# Fitting a helical minibinder to a Fervidibacillus protein

How can a small binder cover greasy side chains while accommodating the charges beside them? That is the problem at this site on the group-specific protein from Fervidibacillus, where exposed nonpolar residues lie among acidic and basic ones. The binder has 69 residues and presents two helices joined by a loop.

The target sequence, possibly a single domain, is: MFDPTAYENLKVVIEGLMYEYDLNGEITILERNDLVNLADMSRSFEIQFIHHKDLRRLLYGKVELVASFKQLAAEWILTNEQPGARLLFRFCVHEERNEILKKRMLKYIKETYMPQFHYHWKEVKDSEGNSQFEIIVEKFNPVTEDSIDDLPSIIDMSIESLQVIFEMLNSSS

The starting binder is: MKKLSKEEKIIIALFIFQIVVILASLDGSRLRFEAYENGKYVKYYDEARLEKNKKIRKIFEYYFKLFVS

The two are predicted to dock like this:
């Protein structure tokens, strides 16, 4: 089932899980954004977080829950959209990293998340030499309230991934 | 004066539904965030929000059938 209340319930559960991870001292939440695009009534919810030991803030995690209005309406109108919300995780590494390390991170992501998730990555360098490498992981099937009991384990995967990638960064010179 | 198509009625009803859900979430979201900031967050806050949303859904489904029919 998916509708505006289903989206809100999914958001509530994800946010509560993230609050617990912060309060248990595993992560630090830096930012929460709950957005409505008034042009099309789409919704986007995101939480940005870091590993509790990441004092230099070199690795940012993000969880996102995104629904177009067509996805919110898909059970009531004829559309090519699947009902449900897109669930995404982002792992953004700051500063330049060698190719061996990036490939190691991507290998971990592939082995951990496929085939239930697909992934891609982006690399950004600006004119001042600042560099970011971001891995984006998206659940293949949109989430609905039928998925709500799976969310604790899914969110835990993202927290564990932050830990694993953080350890990779600390073990490399 | 143009009569609304069934699809137009559905779209309008769902716009209103989205707005109602967002507005209804504001007070509960504030209370949960304050509890979290003060280290007092517990699962009861989630359960109250889920129950409220179930009530909103039942109300919407009832009036949606009347409006669209």
């Amino acid at each position: 089932m998916f509708d505006p209340t289903a989206y809100e319930n999914l958001k509530v559960v994800i946010e509560g899980l993230m609050y617990e991870y912060d309060l248990n001292g595993e992560i630090t939440i830096l930012e929460r954004n709950d957005l409505v695009n008034l042009a099309d009534m789409s919704r986007s919810f995101e939480i940005q977080f870091i590993h509790h030991k990441d004092l230099r803030r070199l690795l940012y995690g993000k969880v996102e829950l995104v629904a177009s209005f067509k996805q919110l309406a898909a059970e009531w109108i004829l559309t090519n959209e699947q009902p449900g919300a897109r669930l995404l995780f982002r792992f953004c590494v700051h500063e330049e990293r060698n190719e061996i390390l990036k490939k190691r991170m991507l290998k971990y992501i592939k082995e951990t998340y496929m085939p239930q998730f697909h992934y891609h990555w982006k690399e950004v360098k600006d004119s001042e030499g600042n560099s970011q490498f971001e891995i984006i992981v998206e659940k293949f099937n949109p989430v609905t309230e039928d998925s709500i009991d799976d969310l604790p384990s899914i969110i835990d995967m993202s927290i564990e991934s932050l830990q694993v990638i953080f350890e990779m960064l600390n073990s490399s010179s | 004066m143009k009569k609304l198509s069934k699809e137009e009625k559905i779209i309008i009803a769902l716009f209103i539904f989205q707005i109602v859900v967002i507005l209804a979430s504001l007070d509960g979201s504030r209370l949960r965030f304050e509890a979290y900031e003060n280290g007092k967050y517990v699962k009861y806050y989630d359960e109250a929000r889920l129950e409220k949303n179930k009530k909103i859904r039942k109300i919407f489904e009832y009036y949606f059938k009347l409006f669209v029919s």

All structures and binding effects here are model predictions, and experiments might show something different. Every mutation is in the binder, and each mutant is compared with the parent, the best design so far.

## The binder's helices and connecting loop

L14→S: good idea or bad idea for binding? Bad idea; predicted binding drops sharply. In the binder's first helix, L14 rests against target F69, A73 and W76, whereas serine reaches only F69. A small polar side chain probably leaves this hydrophobic patch poorly covered.

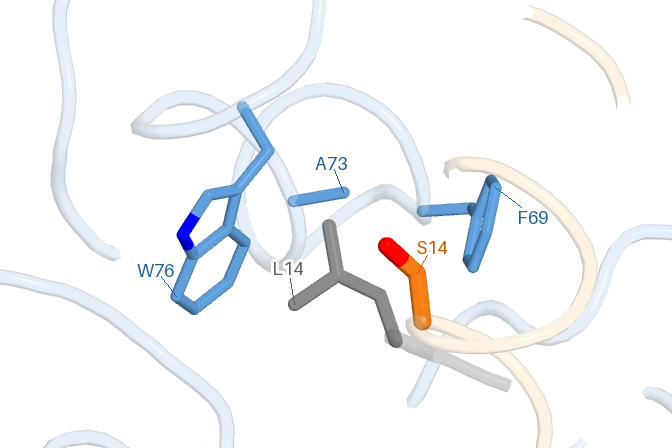
L14→S beside target F69, A73 and W76, with the old side chain in gray, the new one in orange and target residues in blue. These views use one predicted model apiece and draw its polar contacts as dashes; a bond that most other predictions lack is treated as absent in the text.

Does the binder bind better with Y41→S/D46→V/R49→Q? No, it is predicted to bind about the same. In the loop, serine gives up Y41's contacts with target G16, Y19, E20 and L23. In the second helix, V46 and Q49 still touch target V12, but R49's salt bridge to target E8 disappears, along with its unfavorable proximity to target K11. These contacts may be dispensable, or gains and losses may cancel.

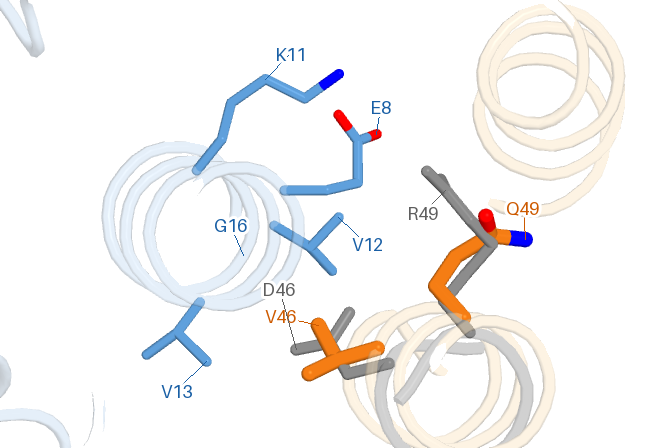
R49→Q and D46→V with target E8, K11, V12, V13 and G16.

How does I22→E/S25→T/Y41→F change affinity? It probably lowers it greatly, and the mutant has no reliable predicted placement on the target. In the parent, first-helix residues I22 and S25 meet target V36 and R43, and target E8, respectively. Putting a charge against V36 could be costly, even with R43 nearby, but the effect cannot be separated from the other mutations.

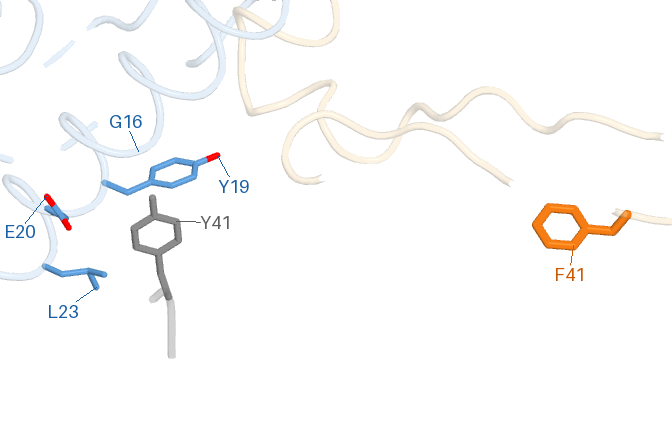
Y41→F, with the mutant laid onto the parent's pose, beside target G16, Y19, E20 and L23.

Is Q18→D/V21→D/G39→L a good idea? No; expected binding falls steeply, again without a trustworthy pose. The parent's Q18 hydrogen-bonds to the backbone of target M41 and touches P4 and R43, while its V21 lies against target P4, T5 and E8. Aspartate is shorter than glutamine and cannot donate that bond, and at position 21 it could repel E8. The loop residue G39 only grazes target L23, though replacing it may restrict the backbone.

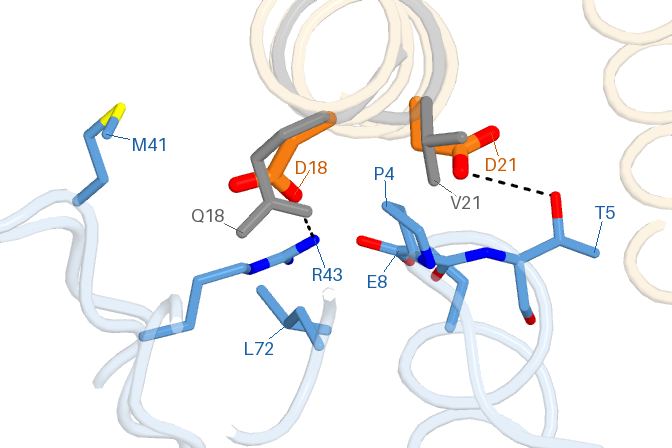
Q18→D and V21→D with target P4, T5, E8, M41, R43 and L72.

Does F17→K/F33→W/Y41→H improve binding? No, the prediction is much worse. Binder F17 covers target D3, P4 and T5; lysine forms a salt bridge with D3 and keeps P4 but loses T5. Binder W33 still meets target R32, and binder H41 makes no lasting contact. The new ion pair may be poor compensation for an aromatic face, although no single mutation can be blamed.

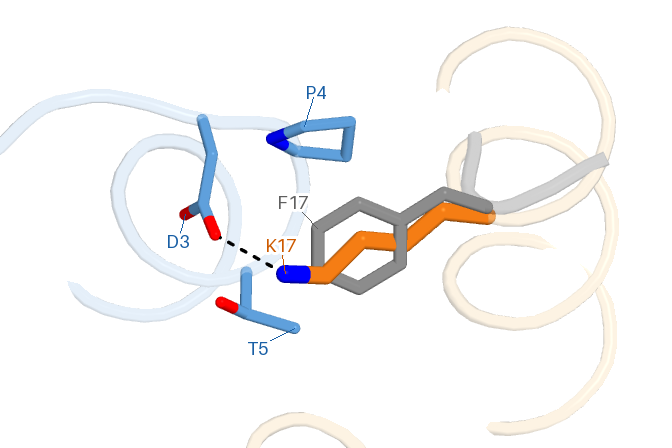
F17→K beside target D3, P4 and T5.

## Around target V12, Y19 and R32

What does F33→L do to affinity? It probably lowers it. Late in the binder's first helix, F33 lies against target R32, which leucine hardly reaches. Binder Y41 also loses contact with target Y19. An aromatic ring offers arginine a broad, electron-rich face, so hydrophobicity alone may be insufficient here.

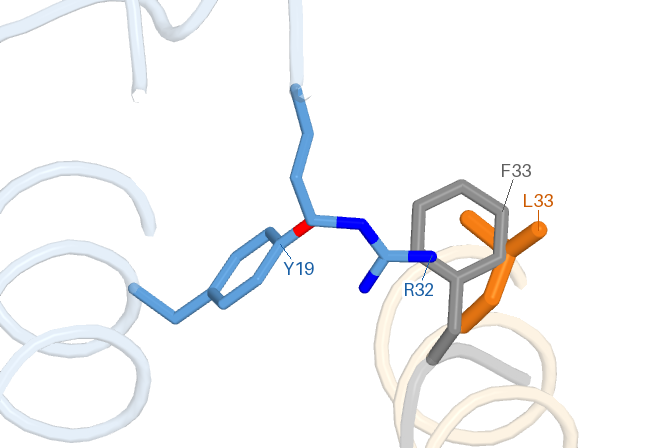
F33→L beside target Y19 and R32.

R32→Y/L50→K/N53→L: good or bad for binding? Bad; modelled binding drops a long way. Binder R32 forms a salt bridge with target E15 and a hydrogen bond to the backbone of target V12, while tyrosine bonds to the backbone of target G16 instead. In the second helix, K50 loses leucine's packing on target N9 and V12, and L53 touches target T5 but cannot keep asparagine's hydrogen bond to N9. Any of these losses could contribute.

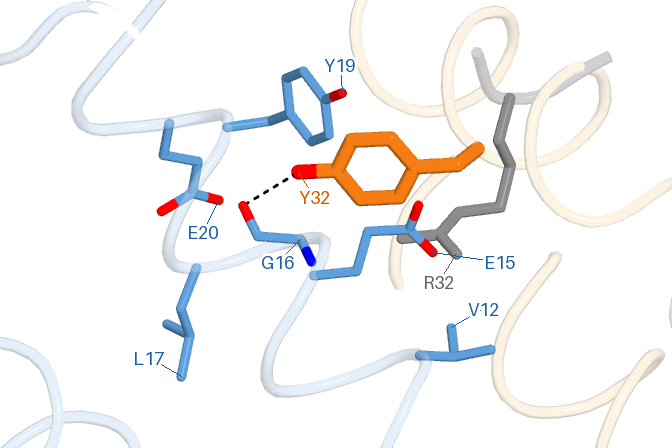
R32→Y with target V12, E15, G16, L17, Y19 and E20.

Does the binder hold on better with V21→A/Y36→W/K43→E? No, it is predicted to do far worse. Binder W36 keeps tyrosine's contacts with target Y19, D22 and L23, including a hydrogen bond to D22, and adds I29. However, binder A21 no longer reaches target E8, and E43 loses lysine's faint contact with target E20. Binder Q18 and I22 also lose packing on target M41 and V36, respectively, suggesting that the first helix sits less snugly.

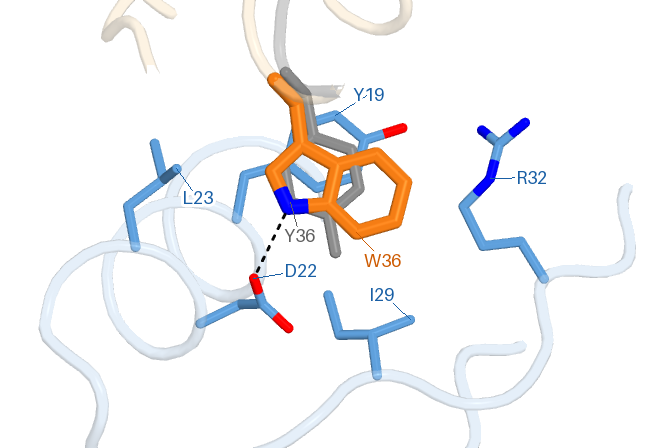
Y36→W with target Y19, D22, L23, I29 and R32.

How does Y41→S alone change affinity? It probably raises it, and this mutant becomes the parent. The loop tyrosine's packing on target G16, Y19, E20 and L23 is gone, and serine forms no steady replacement. The contacts do not explain the gain, but they show that a residue can touch the target extensively without being needed in the model.

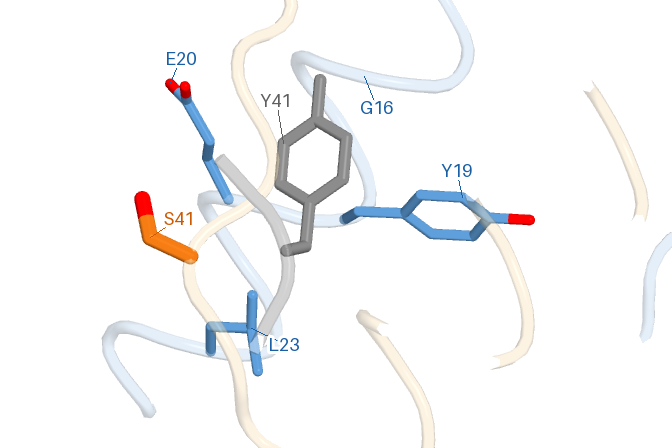
Y41→S beside target G16, Y19, E20 and L23.

## The charged contacts

Is R57→F a good idea for binding? No; predicted affinity falls. From the binder's second helix, R57 forms salt bridges with target D3 and E145 and a hydrogen bond to T5. Phenylalanine touches target M1, D3, T5 and W76 but supplies none of those polar interactions. This acidic corner appears to prefer a positive hydrogen-bond donor to extra nonpolar surface.

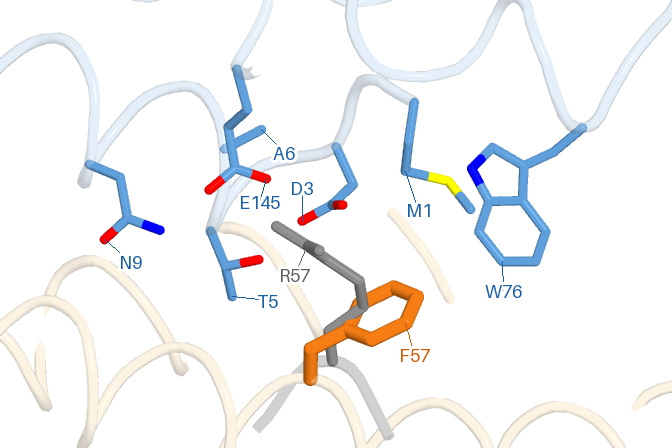
R57→F with target M1, D3, T5, A6, N9, W76 and E145.

Is binding better with R32→E/K43→L/L50→Y? No, the modelled result is much worse. Binder E32 places a negative charge near target E15, where arginine made a salt bridge, and loses its hold on target V12. Binder L43 has no steady partner, and Y50 only brushes target N9 and E145. Charge repulsion is a plausible cause, though poorer packing at position 50 may share the blame.

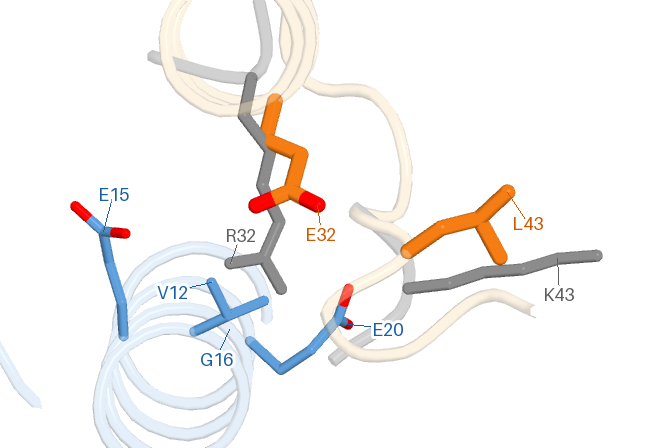
R32→E and K43→L with target V12, E15, G16 and E20.

How does D46→E/R49→Q/K52→I affect affinity? It probably raises it, and all three second-helix mutations join Y41→S in the parent. The longer E46 settles against target V12, which D46 scarcely touches in the previous parent. Binder Q49 gives up the salt bridge to target E8 but removes a positive charge near target K11. Neither residue at position 52 makes steady contact. Better reach and less repulsion may help, but no mutation earns individual credit, and R49→Q also appeared in an earlier mutant that changed little.

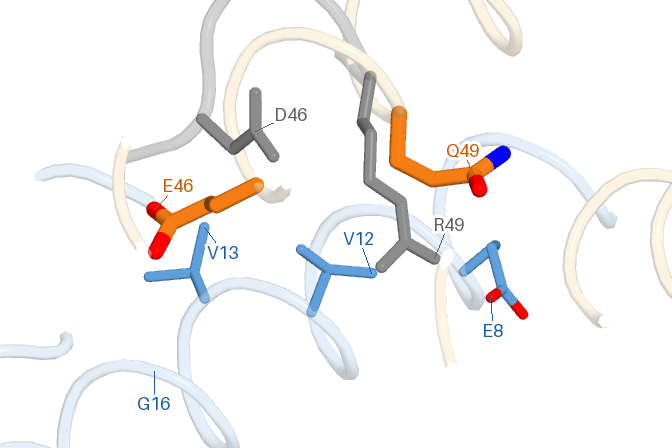
R49→Q and D46→E with target E8, V12, V13 and G16.

## Target W76, I77 and the margins

A13→L/D27→V/F64→Y: good idea or bad? Neither, really; predicted binding holds steady, so the parent stays. Binder L13 gains a contact with target W76 that alanine lacks, Y64 meets W76 as phenylalanine does, and position 27 remains without a steady partner. Extra nonpolar surface at this edge seems to add little.

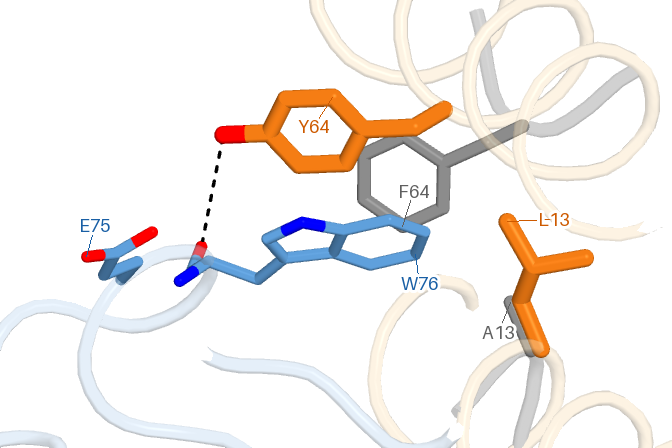
F64→Y and A13→L beside target E75 and W76.

Does I10→S/A13→L/A24→S make for better binding? No, the prediction is about the same. Binder S10 retains little of isoleucine's contact with target I77, while L13 and S24, also in the first helix, make no lasting contacts. Binder L14 now reaches I77 and binder F17 reaches target W76, which may compensate.

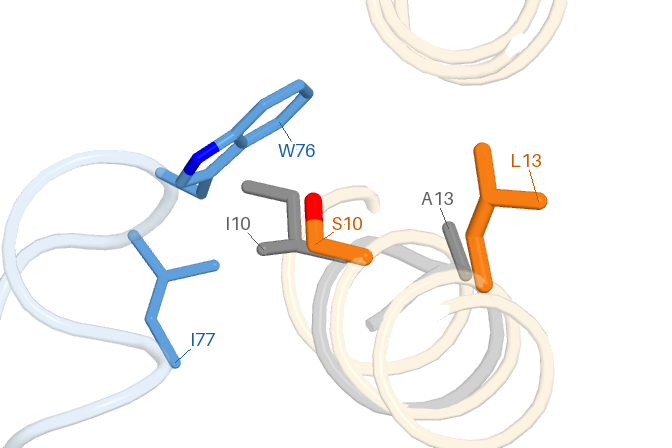
I10→S and A13→L beside target W76 and I77.

How does F64→Y alone change affinity? It probably leaves it unchanged. Near the end of the binder's second helix, F64 rests on target W76, while tyrosine only skims it in this mutant. Both mutants carrying Y64 suggest that the added hydroxyl is tolerated without benefit.

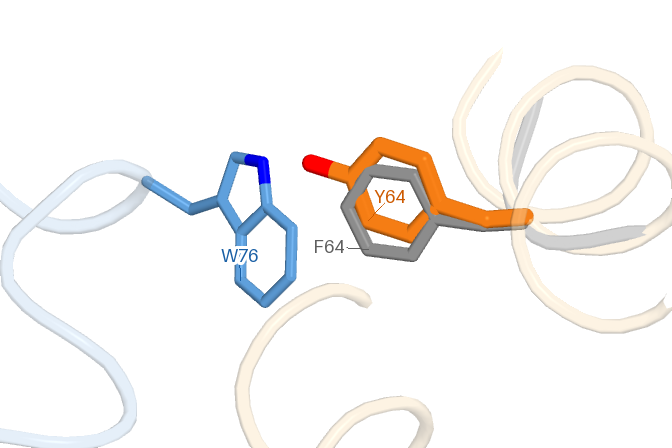
F64→Y beside target W76.

Is F15→E/R32→K/F33→Q good for binding? No; expected binding drops. Binder E15 keeps phenylalanine's contact with target M41 and adds F69, placing a charge against nonpolar groups. Binder K32 preserves the salt bridge to target E15 and bonds to the backbone of target V12. Binder Q33 trades aromatic packing on target R32 for hydrogen bonds to that residue and target Y19. The lost rings may outweigh the new bonds, consistent with F33→L.

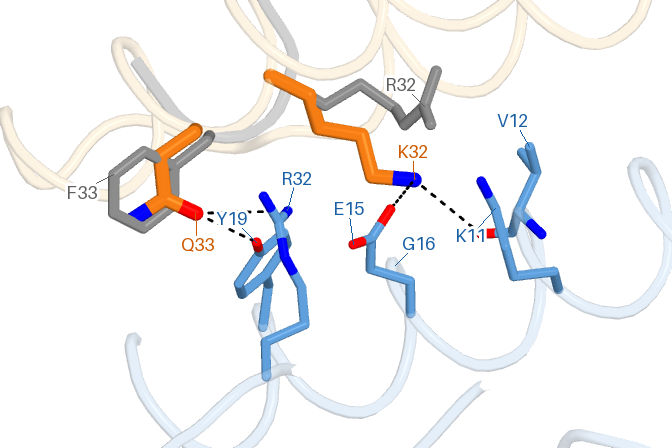
R32→K and F33→Q with target K11, V12, E15, G16, Y19 and R32.

Does the binder do better with Y62→E? No, computed binding is about the same, and the parent is retained. Neither side chain at this second-helix position makes steady contact with the target, which probably explains why so large a chemical change matters so little.

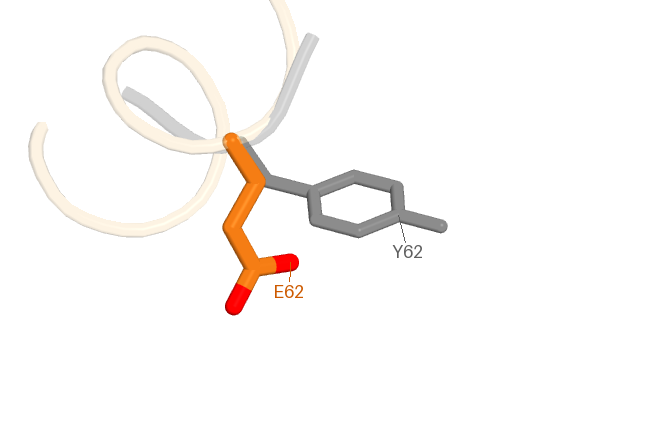
Y62→E, with no target residue close enough to be drawn.

## What this target wants

The best design carries Y41→S/D46→E/R49→Q/K52→I. It is predicted to bind far better than the starting binder, with a confidently modelled interface.

Its sequence is: MKKLSKEEKIIIALFIFQIVVILASLDGSRLRFEAYENGKSVKYYEEAQLEINKKIRKIFEYYFKLFVS

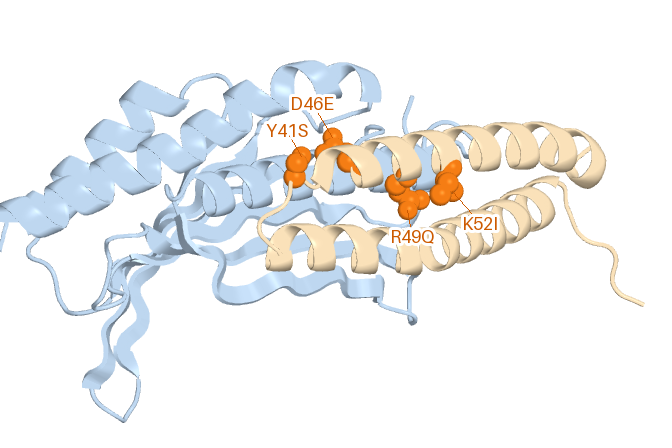
The final complex, with the target in pale blue, the binder in pale orange and side chains that differ from the start as orange spheres.

The predictions most clearly favor a large hydrophobic side chain at binder position 14 against target F69, A73 and W76, phenylalanine at binder 33 against target R32, and arginine at binder 57 between target D3 and E145. Each rests on a single mutation.

Combined mutations give less certain support for keeping the binder's F15, F17, V21 and I22 as a nonpolar face, Q18 and N53 as hydrogen-bond partners, Y36 beside target D22, L50 against target N9, and a positive residue at 32 opposite target E15. Serine is favored over tyrosine at binder 41, and E46, Q49 and I52 are favored as a set. Binder positions 10, 13, 24, 27, 62 and 64 appear to tolerate the changes tried.

The predictions argue against shrinking the binder's central hydrophobic residues, putting acids against nonpolar patches or target E8 and E15, and trading R57's salt bridges for bulk. They favor matching the local chemistry over simply adding contacts.